The target is nitrile hydratase subunit beta from Rhizobiaceae, possibly a single domain of it.

Target sequence: MNTANLQLEGLIMAVAAISDTLVAKGVVTHQEIAAALGQAERAVDRDNDHELSDSNRAATLFPIRVLLLANEAAQRGKTFTFSDYAELVGKLT

Starting antibody Fv, numbered sequentially along each chain: VH: QVQLVQSGAEVKKPGASVKVSCKASGYTSTSSIINWVRQAPGQGLEWMGWIRPSNGQINYAQKVQGRVTMTADTSTSTAYMDLRSLRSDDTAVYYCARLDWFRSNGKSYYNEVWGQGTTVTVSS VL: DIVMTQTPLSLSVTPGQPASISCKSSQSLLDSLGLIGLYWYLQKPGQPPQLLIYEASNRASGVPDRFSGSGSGTDFTLKISRVEAEDVGIYYCMQDVDTPYTFGQGTKVEIK

In silico complex, binder last:
């Protein structure tokens, strides 16, 4: 069991929970969250300054893609586990 | 077993407001949502929105946005739907429905329970 | 809004015979999460709706195995293999892929 990977999972899911709370309070919309995450995704995908390998690029994109899926699920009133999101990222990318 | 009990029938005049309650008994999940659905006499079903009682998250149908407020009191396990500026075409039976949704081993599970309905009549 | 179109709107069935109801959506009901956002409900006379089928093909708890759902994309079917007297009522399909969630017009099922 890798403690750092469990801590990263916890952090990703905490960010999702905070994002949902901001939407519930009317600070932002799910669409605005999706747009911000989409911008982050595109920035990582086009970042030539790091010269990332394909596997390192995929690892960097993974949390962003989990958060995109979590935002979509919350918009539908549904909640997945982290392992569900991880599986979906693998199937949909 | 969860059951939902709604408040009694209401008769209102145009321009008034109505607040329908939906009380859950039994165990409920923190991930549960409460849908509100109405049915005009002799008509089909119309979704109005949902609320997640645990965090107050809301999603309203745009047709009723601006006139509806959905709230929940977790200490009493009661959800509320407040519809303002009533019109005659708001005459309907109003239902609450609690959905528990989760996934396990790649498979989705639904548990959905409906209240008995609350008749709201808007007449001059 | 996603339009849900049911056919037929009325169905009269001899007890013990099969019944089939079609639901067509104006756009695909496969969502970005990989879920099929198609549901079937039965509203018996004088009762609230009850969930029969979720995600196109899964029976809700307590629903008899004579009910089955199938389909994908925009075309969906509810089948009752042997209609019983307790199956009388109005059947609705519903989508939760996009707000507002929308229902079909309903299919009234009666016993001959």
């Amino acid at each position: 069991m890798n403690t750092a990977n469990l801590q990263l999972e916890g952090l990703i899911m905490a960010v999702a929970a905070i994002s949902d709370t901001l939407v519930a309070k009317g600070v932002v919309t799910h669409q605005e969250i999706a747009a911000a995450l989409g911008q982050a995704e595109r920035a990582v995908d086009r970042d030539n300054d790091h010269e990332l390998s394909d596997s390192n690029r995929a690892a960097t994109l993974f949390p962003i893609r989990v958060l995109l899926l979590a935002n979509e699920a919350a918009q539908r009133g549904k909640t997945f586990t982290f392992s569900d999101y991880a599986e979906l990222v693998g199937k949909l990318t | 077993q969860v059951q939902l009990v709604q408040s009694g029938a209401e008769v209102k005049k145009p321009g008034a407001s109505v607040k329908v309650s939906c009380k859950a008994s039994g165990y409920t999940s923190t991930s549960s949502i409460i849908n509100w659905v109405r049915q005009a006499p002799g008509q089909g079903l119309e979704w109005m929105g949902w609320i997640r009682p645990s965090n107050g998250q809301i999603n309203y149908a745009q047709k009723v946005q601006g006139r509806v407020t959905m709230t929940a009191d977790t200490s009493t396990s009661t959800a509320y739907m407040d519809l303002r500026s009533l019109r005659s075409d708001d005459t309907a039976v109003y239902y609450c429905a609690r959905l528990d949704w989760f996934r396990s081993n790649g498979k989705s599970y639904y548990n959905e329970v409906w209240g008995q309905g609350t008749t709201v009549t808007v007449s001059s | 809004d996603i339009v849900m179109t049911q056919t037929p709107l009325s169905l009269s069935v001899t007890p013990g015979q099969p019944a089939s109801i079609s639901c067509k959506s104006s756009q695909s009901l496969l969502d970005s999460l990989g879920l099929i956002g198609l549901y079937w409900y039965l509203q018996k006379p004088g009762q609230p709706p009850q969930l029969l089928i979720y995600e196109a093909s899964n029976r809700a708890s307590g629903v008899p195995d004579r009910f089955s759902g199938s389909g994908s994309g925009t075309d969906f079917t509810l089948k009752i293999s042997r209609v019983e007297a307790e199956d009388v009522g109005i059947y609705y399909c519903m989508q939760d892929v996009d707000t507002p969630y929308t229902f079909g017009q309903g299919t009234k099922v009666e016993i001959k």

All structures here are computed rather than measured, as is every judgment of whether a swap strengthens, weakens or preserves binding.

The first round pairs heavy-chain R52Y with light-chain Y101W. Arg52 hydrogen-bonds to the backbone of target Gly77, while Tyr101 only grazes target Gln75 and Arg76. The R52Y+Y101W variant is predicted to lose affinity. It has no reliable modelled pose, so neither swap can be singled out, and the starting design remains the current lead.

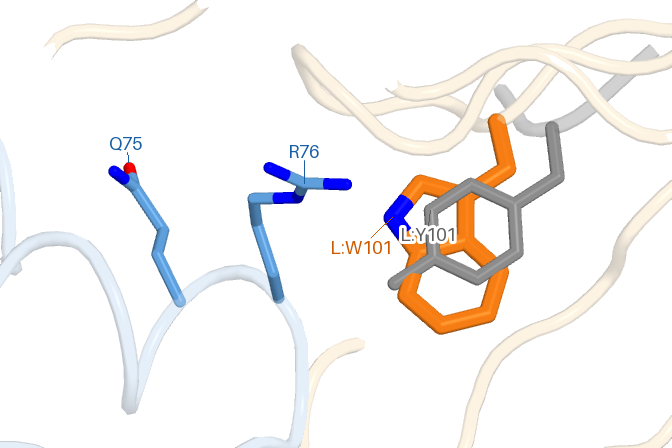
Light-chain Y101W beside target Gln75 and Arg76, with the old side chain gray, the new one orange and target residues blue. Here and below, any dashes link polar atoms that lie close in one sampled model; the description keeps to bonds found in a majority of the models.

Next come heavy-chain R103S and light-chain L35N. Arg103, in CDR-H3, lies against target Phe80 and forms a salt bridge with Asp84; Leu35 rests on target Lys78 and Phe80. With R103S+L35N, the binder is expected to hold the target less firmly. Its placement is uncertain, but small polar side chains plausibly cover Phe80 poorly. Neither swap is kept.

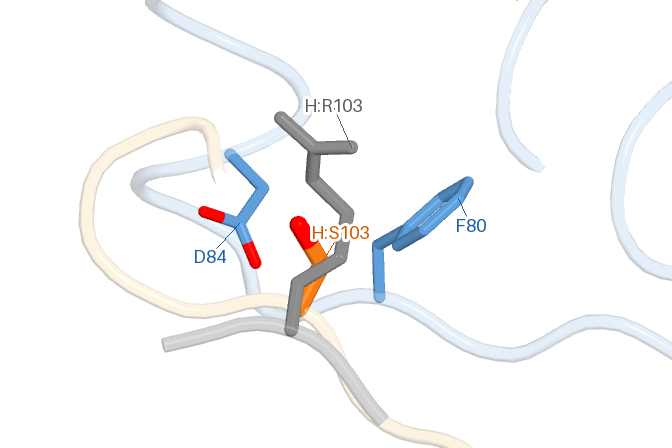
Heavy-chain R103S with target Phe80 and Asp84.

The third round combines heavy-chain R103K, at the same Phe80 and Asp84 contact, with light-chain S32R+G34S. Ser32 hydrogen-bonds to target Glu72, and Gly34 has no steady partner. The computed binding call is a gain, and this variant becomes the current lead. Arg32 forms a salt bridge with Glu72, while Ser34 brushes target Leu88 and Leu92. Lys103 gives up the salt bridge but still lies against Phe80 and Asp84, and its backbone hydrogen-bonds to that of target Thr79 and Thr81. Heavy-chain Phe102 now meets Thr79, and the backbone of Ser104 and Asn105 bonds to Asp84, although heavy-chain Tyr110 loses its bond to target Lys78. Better charge pairing and a closer-fitting CDR-H3 may both contribute.

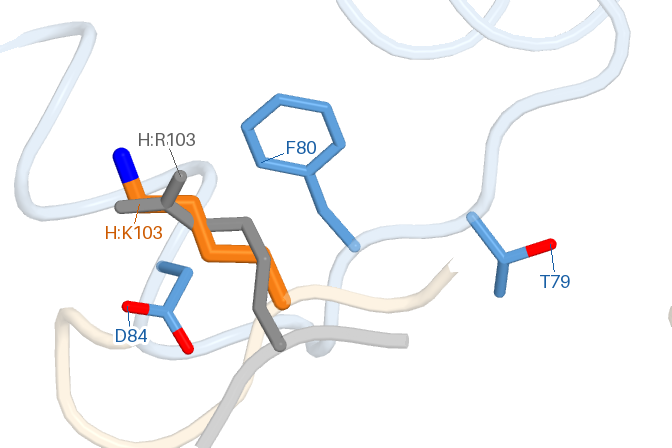
Heavy-chain R103K with target Thr79, Phe80 and Asp84.

Heavy-chain K103R and light-chain S34G then restore two starting residues, alongside light-chain D96Y. Lys103 and Ser34 make the contacts just described, and Asp96 forms salt bridges with target Arg76 and Lys78. This variant is predicted to lose a great deal of affinity. Tyr96 only skims Arg76, while Arg103 loses the backbone bonds and sits near the like charge of target Lys91. Removing an acid from between basic residues is a likely cost, though the reversions may share the blame.

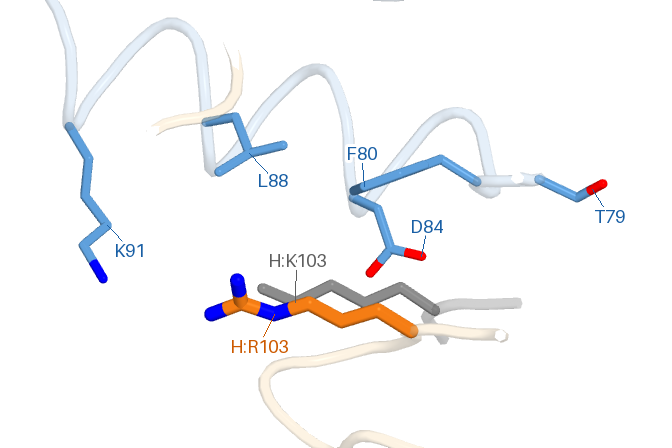
Heavy-chain K103R with target Thr79, Phe80, Asp84, Leu88 and Lys91.

The fifth round tests light-chain L33T+L35H in CDR-L1. Leu33 nestles among target Leu69, Glu72, Ala73 and Phe80, and Leu35 leans on target Lys78. With these swaps, the modelled binder holds the target far less firmly. No dependable pose emerges, but this largely nonpolar patch probably suits leucine better than more polar replacements.

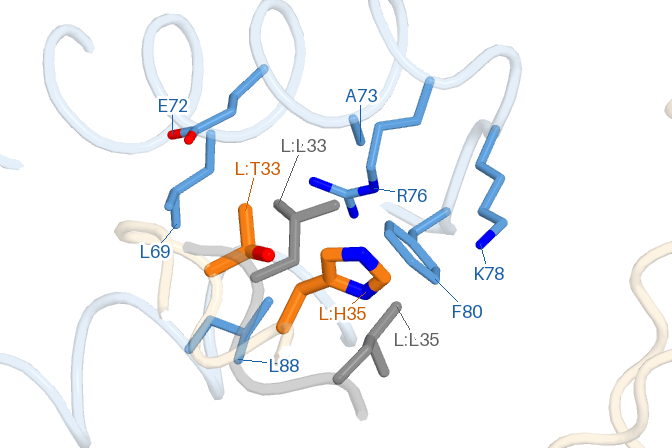
Light-chain L33T+L35H with target Leu69, Glu72, Ala73, Arg76, Lys78, Phe80 and Leu88.

Heavy-chain S31T+Q57L follows. Ser31 makes only glancing contact with target Thr79, while Gln57, in CDR-H2, hydrogen-bonds to target His30 and the backbone of Ala74. The computed call is a large gain, and both swaps enter the current lead. Thr31 settles against Thr79, and Leu57 lies along the target helix at Asp20, Val23 and Ala24. Heavy-chain Trp50 adds contact with target Arg76 and Asn59 regains a bond to the backbone of target Gln75, while Ser104 loses its bond to Asp84. Burying nonpolar surface appears to outweigh the lost hydrogen bonds, though the credit cannot be divided between the swaps.

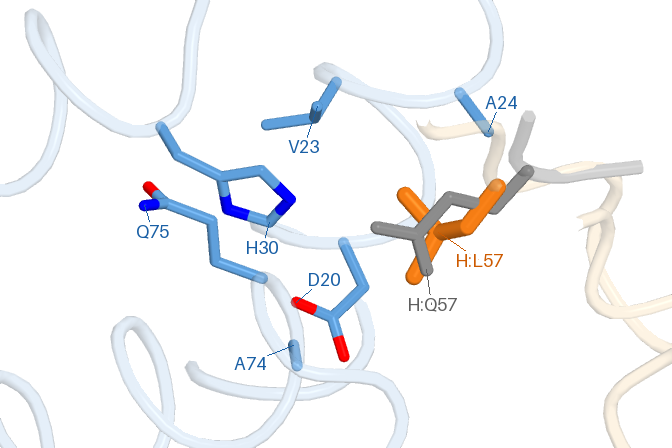
Heavy-chain Q57L with target Asp20, Val23, Ala24, His30, Ala74 and Gln75.

The seventh round introduces heavy-chain S104Y and light-chain D31Y. Ser104 lies at the fringe of target Thr81 and Asp84, and Asp31 forms a salt bridge with target Arg76. The S104Y+D31Y variant is predicted to lose affinity and is set aside. Tyr104 rests on Thr81 and Tyr31 on Arg76, but the salt bridge is gone. The added bulk apparently does not repay the lost charge pair.

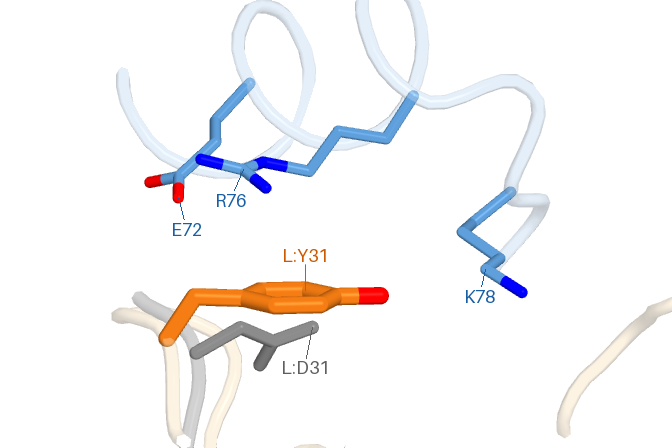
Light-chain D31Y with target Glu72, Arg76 and Lys78.

Heavy-chain W101H+F102I alters neighbouring aromatics in CDR-H3. Trp101 spreads across target Lys78, Thr79 and Phe80, and Phe102 touches Thr79. With these swaps, the binder is expected to hold the target about as firmly, and the current lead stands. His101 stays against Lys78, hydrogen-bonds to it and pairs backbone to backbone with Thr79, which Ile102 scarcely reaches. The new polar bonds may offset the smaller contact surface.

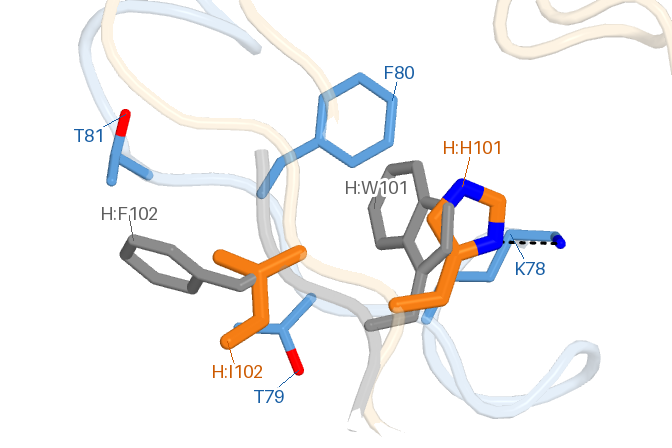
Heavy-chain W101H+F102I with target Lys78, Thr79, Phe80 and Thr81.

The ninth round tries heavy-chain W50Q+W101Q. Trp50 covers target Gln75, Arg76 and Gly77, and Trp101 continues the cover from Lys78 to Phe80. The computed binding call is a large loss. The complex cannot be placed with confidence, but flexible glutamines are probably poor substitutes for flat rings along this stretch.

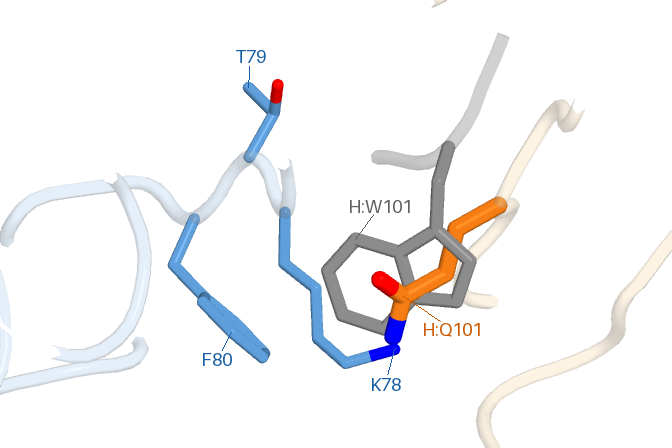
Heavy-chain W101Q with target Lys78, Thr79 and Phe80.

Heavy-chain N55K+N59S comes next. Asn55 lightly touches target Asp20 and Ala24, and Asn59 hydrogen-bonds to the backbone of target Gln75. This variant is predicted to lose affinity and is not kept. Lys55 forms a salt bridge with Asp20, but Ser59 finds no lasting partner. A salt bridge at the rim, where water likely competes, may be worth less than the bond to the backbone.

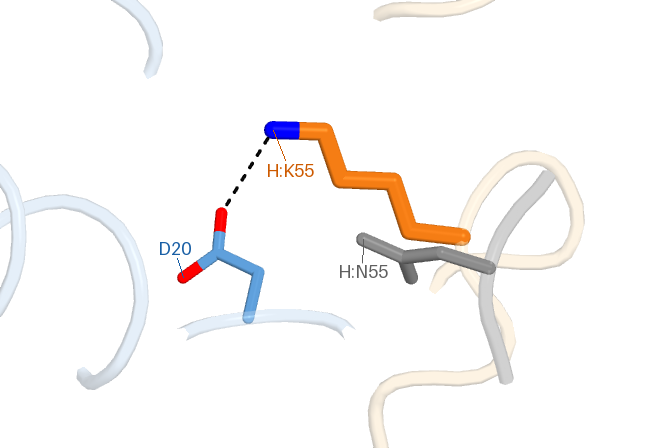
Heavy-chain N55K with target Asp20.

The eleventh round makes heavy-chain L57F+W101S, replacing the leucine on target Asp20, Val23 and Ala24 and the tryptophan on target Lys78 to Phe80. With these swaps, the modelled binder holds the target much less firmly. Phe57 keeps only Ala24, Ser101 makes no steady contact, and heavy-chain Thr31 comes away from target Thr79. Serine is probably too small for its site, and a rigid ring may fit the helix less well than leucine.

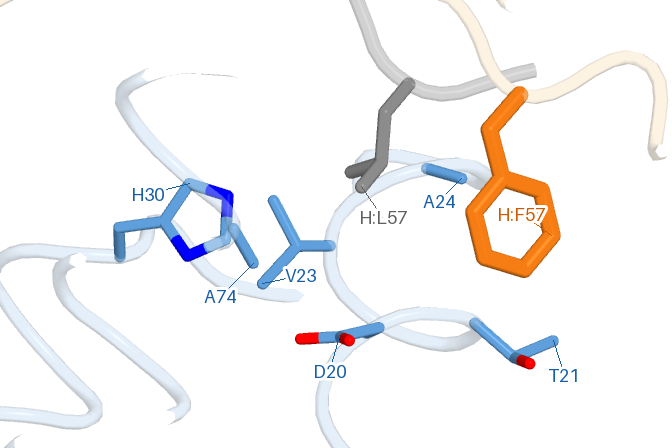
Heavy-chain L57F with target Asp20, Thr21, Val23, Ala24, His30 and Ala74.

Heavy-chain W101H+F102I returns, now joined by N105G. The aromatics again start on target Lys78 to Phe80, and Asn105 bonds to target Asp84 through its backbone. The computed call is essentially no change, so the current lead stays. His101 and Ile102 behave as before, Gly105 keeps the bond to Asp84, and heavy-chain Ser104 regains one. Since the earlier pair also came out level, the Asn105 side chain seems dispensable here, as befits a backbone contact.

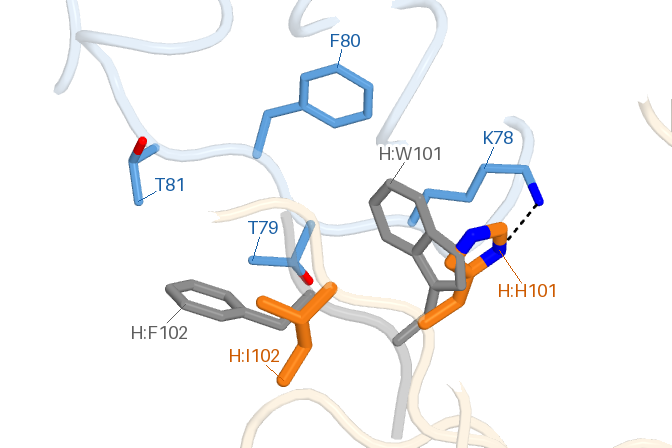
Heavy-chain W101H+F102I, from the variant that also carries N105G, with target Lys78, Thr79, Phe80 and Thr81.

The thirteenth round joins heavy-chain R52S+L57I to light-chain L33A. Arg52 bonds to the backbone of target Gly77, Leu57 lies on the helix around target Val23, and Leu33 fills the patch formed by target Leu69, Glu72, Ala73, Phe80 and Leu88. The variant is predicted to lose much of its affinity. Without a trustworthy pose the cause is open, though serine lacks arginine's reach and alanine would leave the patch mostly bare.

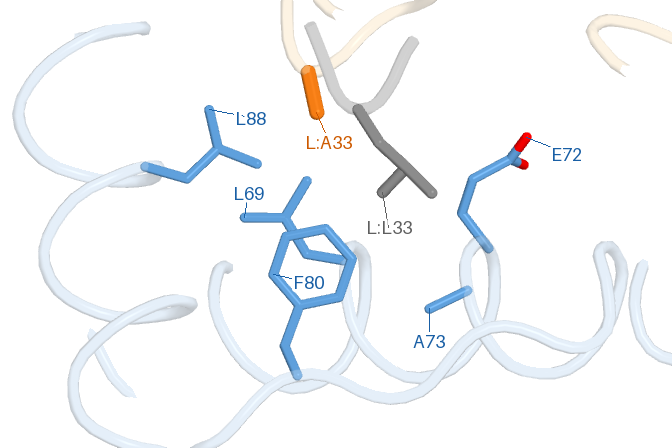
Light-chain L33A, laid onto the earlier design's pose, with target Leu69, Glu72, Ala73, Phe80 and Leu88.

Heavy-chain G56Y is then paired with light-chain D96E. Gly56 just reaches target Ala24; Asp96 bridges target Arg76 and Lys78 and also makes a backbone hydrogen bond with Arg76. With G56Y+D96E, the binder is expected to hold the target less firmly. Tyr56 adds no real contact, and Glu96 keeps only the salt bridge to Lys78. Length as well as charge seems to matter at 96, though replacing a loop glycine may carry its own cost.

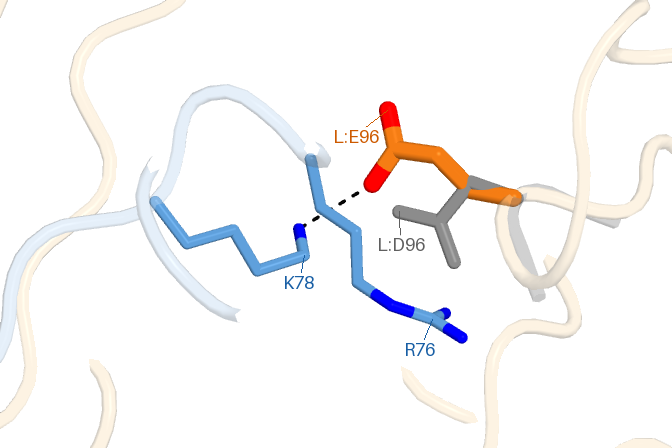
Light-chain D96E with target Arg76 and Lys78.

The fifteenth round combines heavy-chain R52E+G106T with light-chain V97Y. Arg52 bonds to the backbone of target Gly77, while Gly106 and Val97 use their own backbones to bond to target Asp84 and Arg76, respectively. The computed call is a large loss. Tyr97 keeps its bond, but Glu52 only brushes Gly77 and Thr79, Thr106 leaves Asp84, and heavy-chain Lys103 loses its backbone pairing. Glutamate cannot donate a hydrogen bond as arginine does, and threonine may distort CDR-H3.

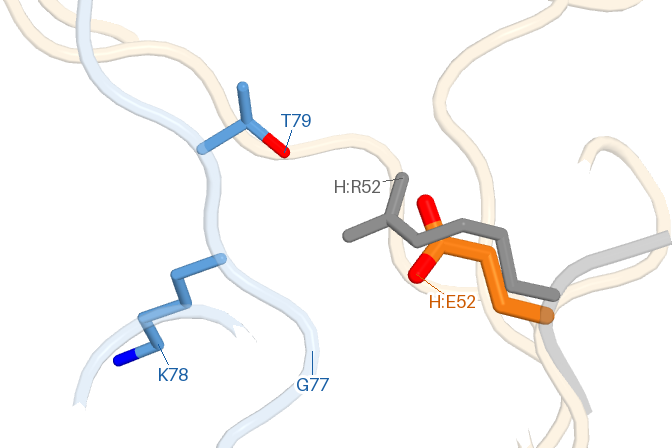
Heavy-chain R52E with target Gly77, Lys78 and Thr79.

Light-chain D96L+V97Y changes adjacent CDR-L3 residues, the aspartate that pairs with target Arg76 and Lys78 and the valine whose backbone bonds to Arg76. This variant is predicted to lose affinity heavily. Tyr97 retains the bond and leans on Arg76, but Leu96 has no stable contact, and heavy-chain Ile33 and Trp50 lose touch with target Gly77 and Arg76, respectively. The missing acid is the likeliest cause, consistent with the other swaps at 96, although none was tested alone.

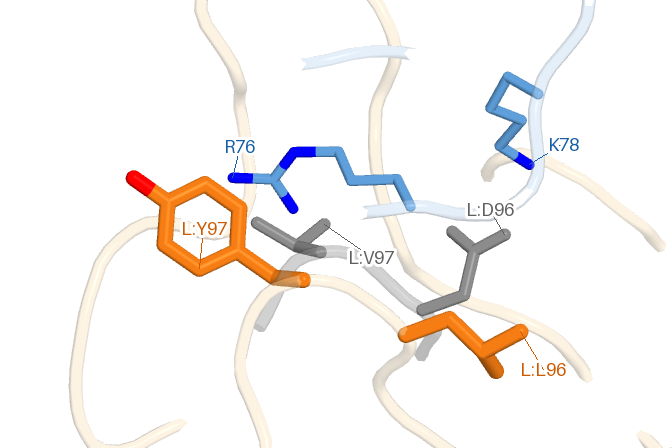
Light-chain D96L+V97Y with target Arg76 and Lys78.

The seventeenth round tests heavy-chain R52Y+K103D with light-chain S34Q. Arg52 bonds to target Gly77, Lys103 runs along target Thr79 to Thr81 and Asp84, and Ser34 grazes target Leu88 and Leu92. With these swaps, the binder is expected to hold the target far less firmly. No convincing pose is found, but Asp103 would plausibly be repelled by Asp84, and Arg52 is again missing.

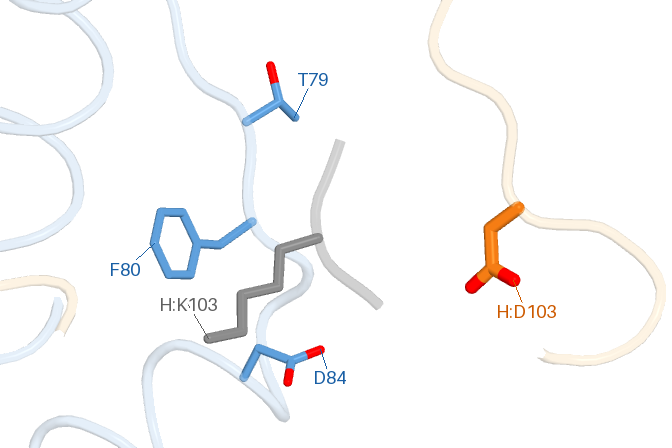
Heavy-chain K103D, laid onto the earlier design's pose, with target Thr79, Phe80 and Asp84.

The best design overall is the lead from the sixth round, carrying heavy-chain S31T+Q57L+R103K and light-chain S32R+G34S. It is predicted to bind far better than the start, with moderate confidence in the modelled interface.

Final sequence: VH: QVQLVQSGAEVKKPGASVKVSCKASGYTSTTSIINWVRQAPGQGLEWMGWIRPSNGLINYAQKVQGRVTMTADTSTSTAYMDLRSLRSDDTAVYYCARLDWFKSNGKSYYNEVWGQGTTVTVSS VL: DIVMTQTPLSLSVTPGQPASISCKSSQSLLDRLSLIGLYWYLQKPGQPPQLLIYEASNRASGVPDRFSGSGSGTDFTLKISRVEAEDVGIYYCMQDVDTPYTFGQGTKVEIK

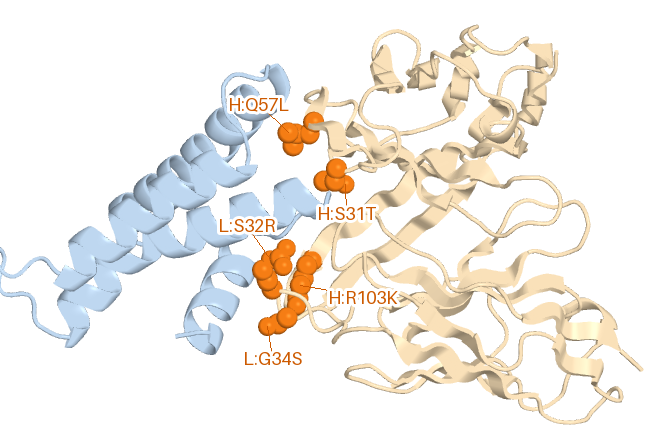
The final complex, with the target pale blue, the binder pale orange and side chains that differ from the start as orange spheres.

The predictions favor a binder that wraps the target's Gly77 to Thr81 loop and its flanking helices. On the heavy chain, they favor Trp50 and a ring at 101 over this stretch (tryptophan, or histidine alongside Ile102), with Arg52 and Asn59 bonding to the target backbone. Lys103 and Gly106 suit a CDR-H3 whose backbone meets target Thr79, Thr81 and Asp84. Leu57 suits the helix around target Val23, and Thr31 suits target Thr79. On the light chain, they favor Leu33 in the nonpolar patch by target Phe80, Leu35 against target Lys78, aspartates at 31 and 96 facing target Arg76 and Lys78, and Arg32 opposite target Glu72.

Because swaps were made in groups, each preference is an inference. The predictions argue against removing or lengthening the acid at light-chain 96, replacing heavy-chain Arg52, shrinking the contact leucines, trading the tryptophans for glutamine or serine, and placing an acid beside target Asp84. Extra bulk or a new salt bridge at the rim is not predicted to make up for a lost central contact.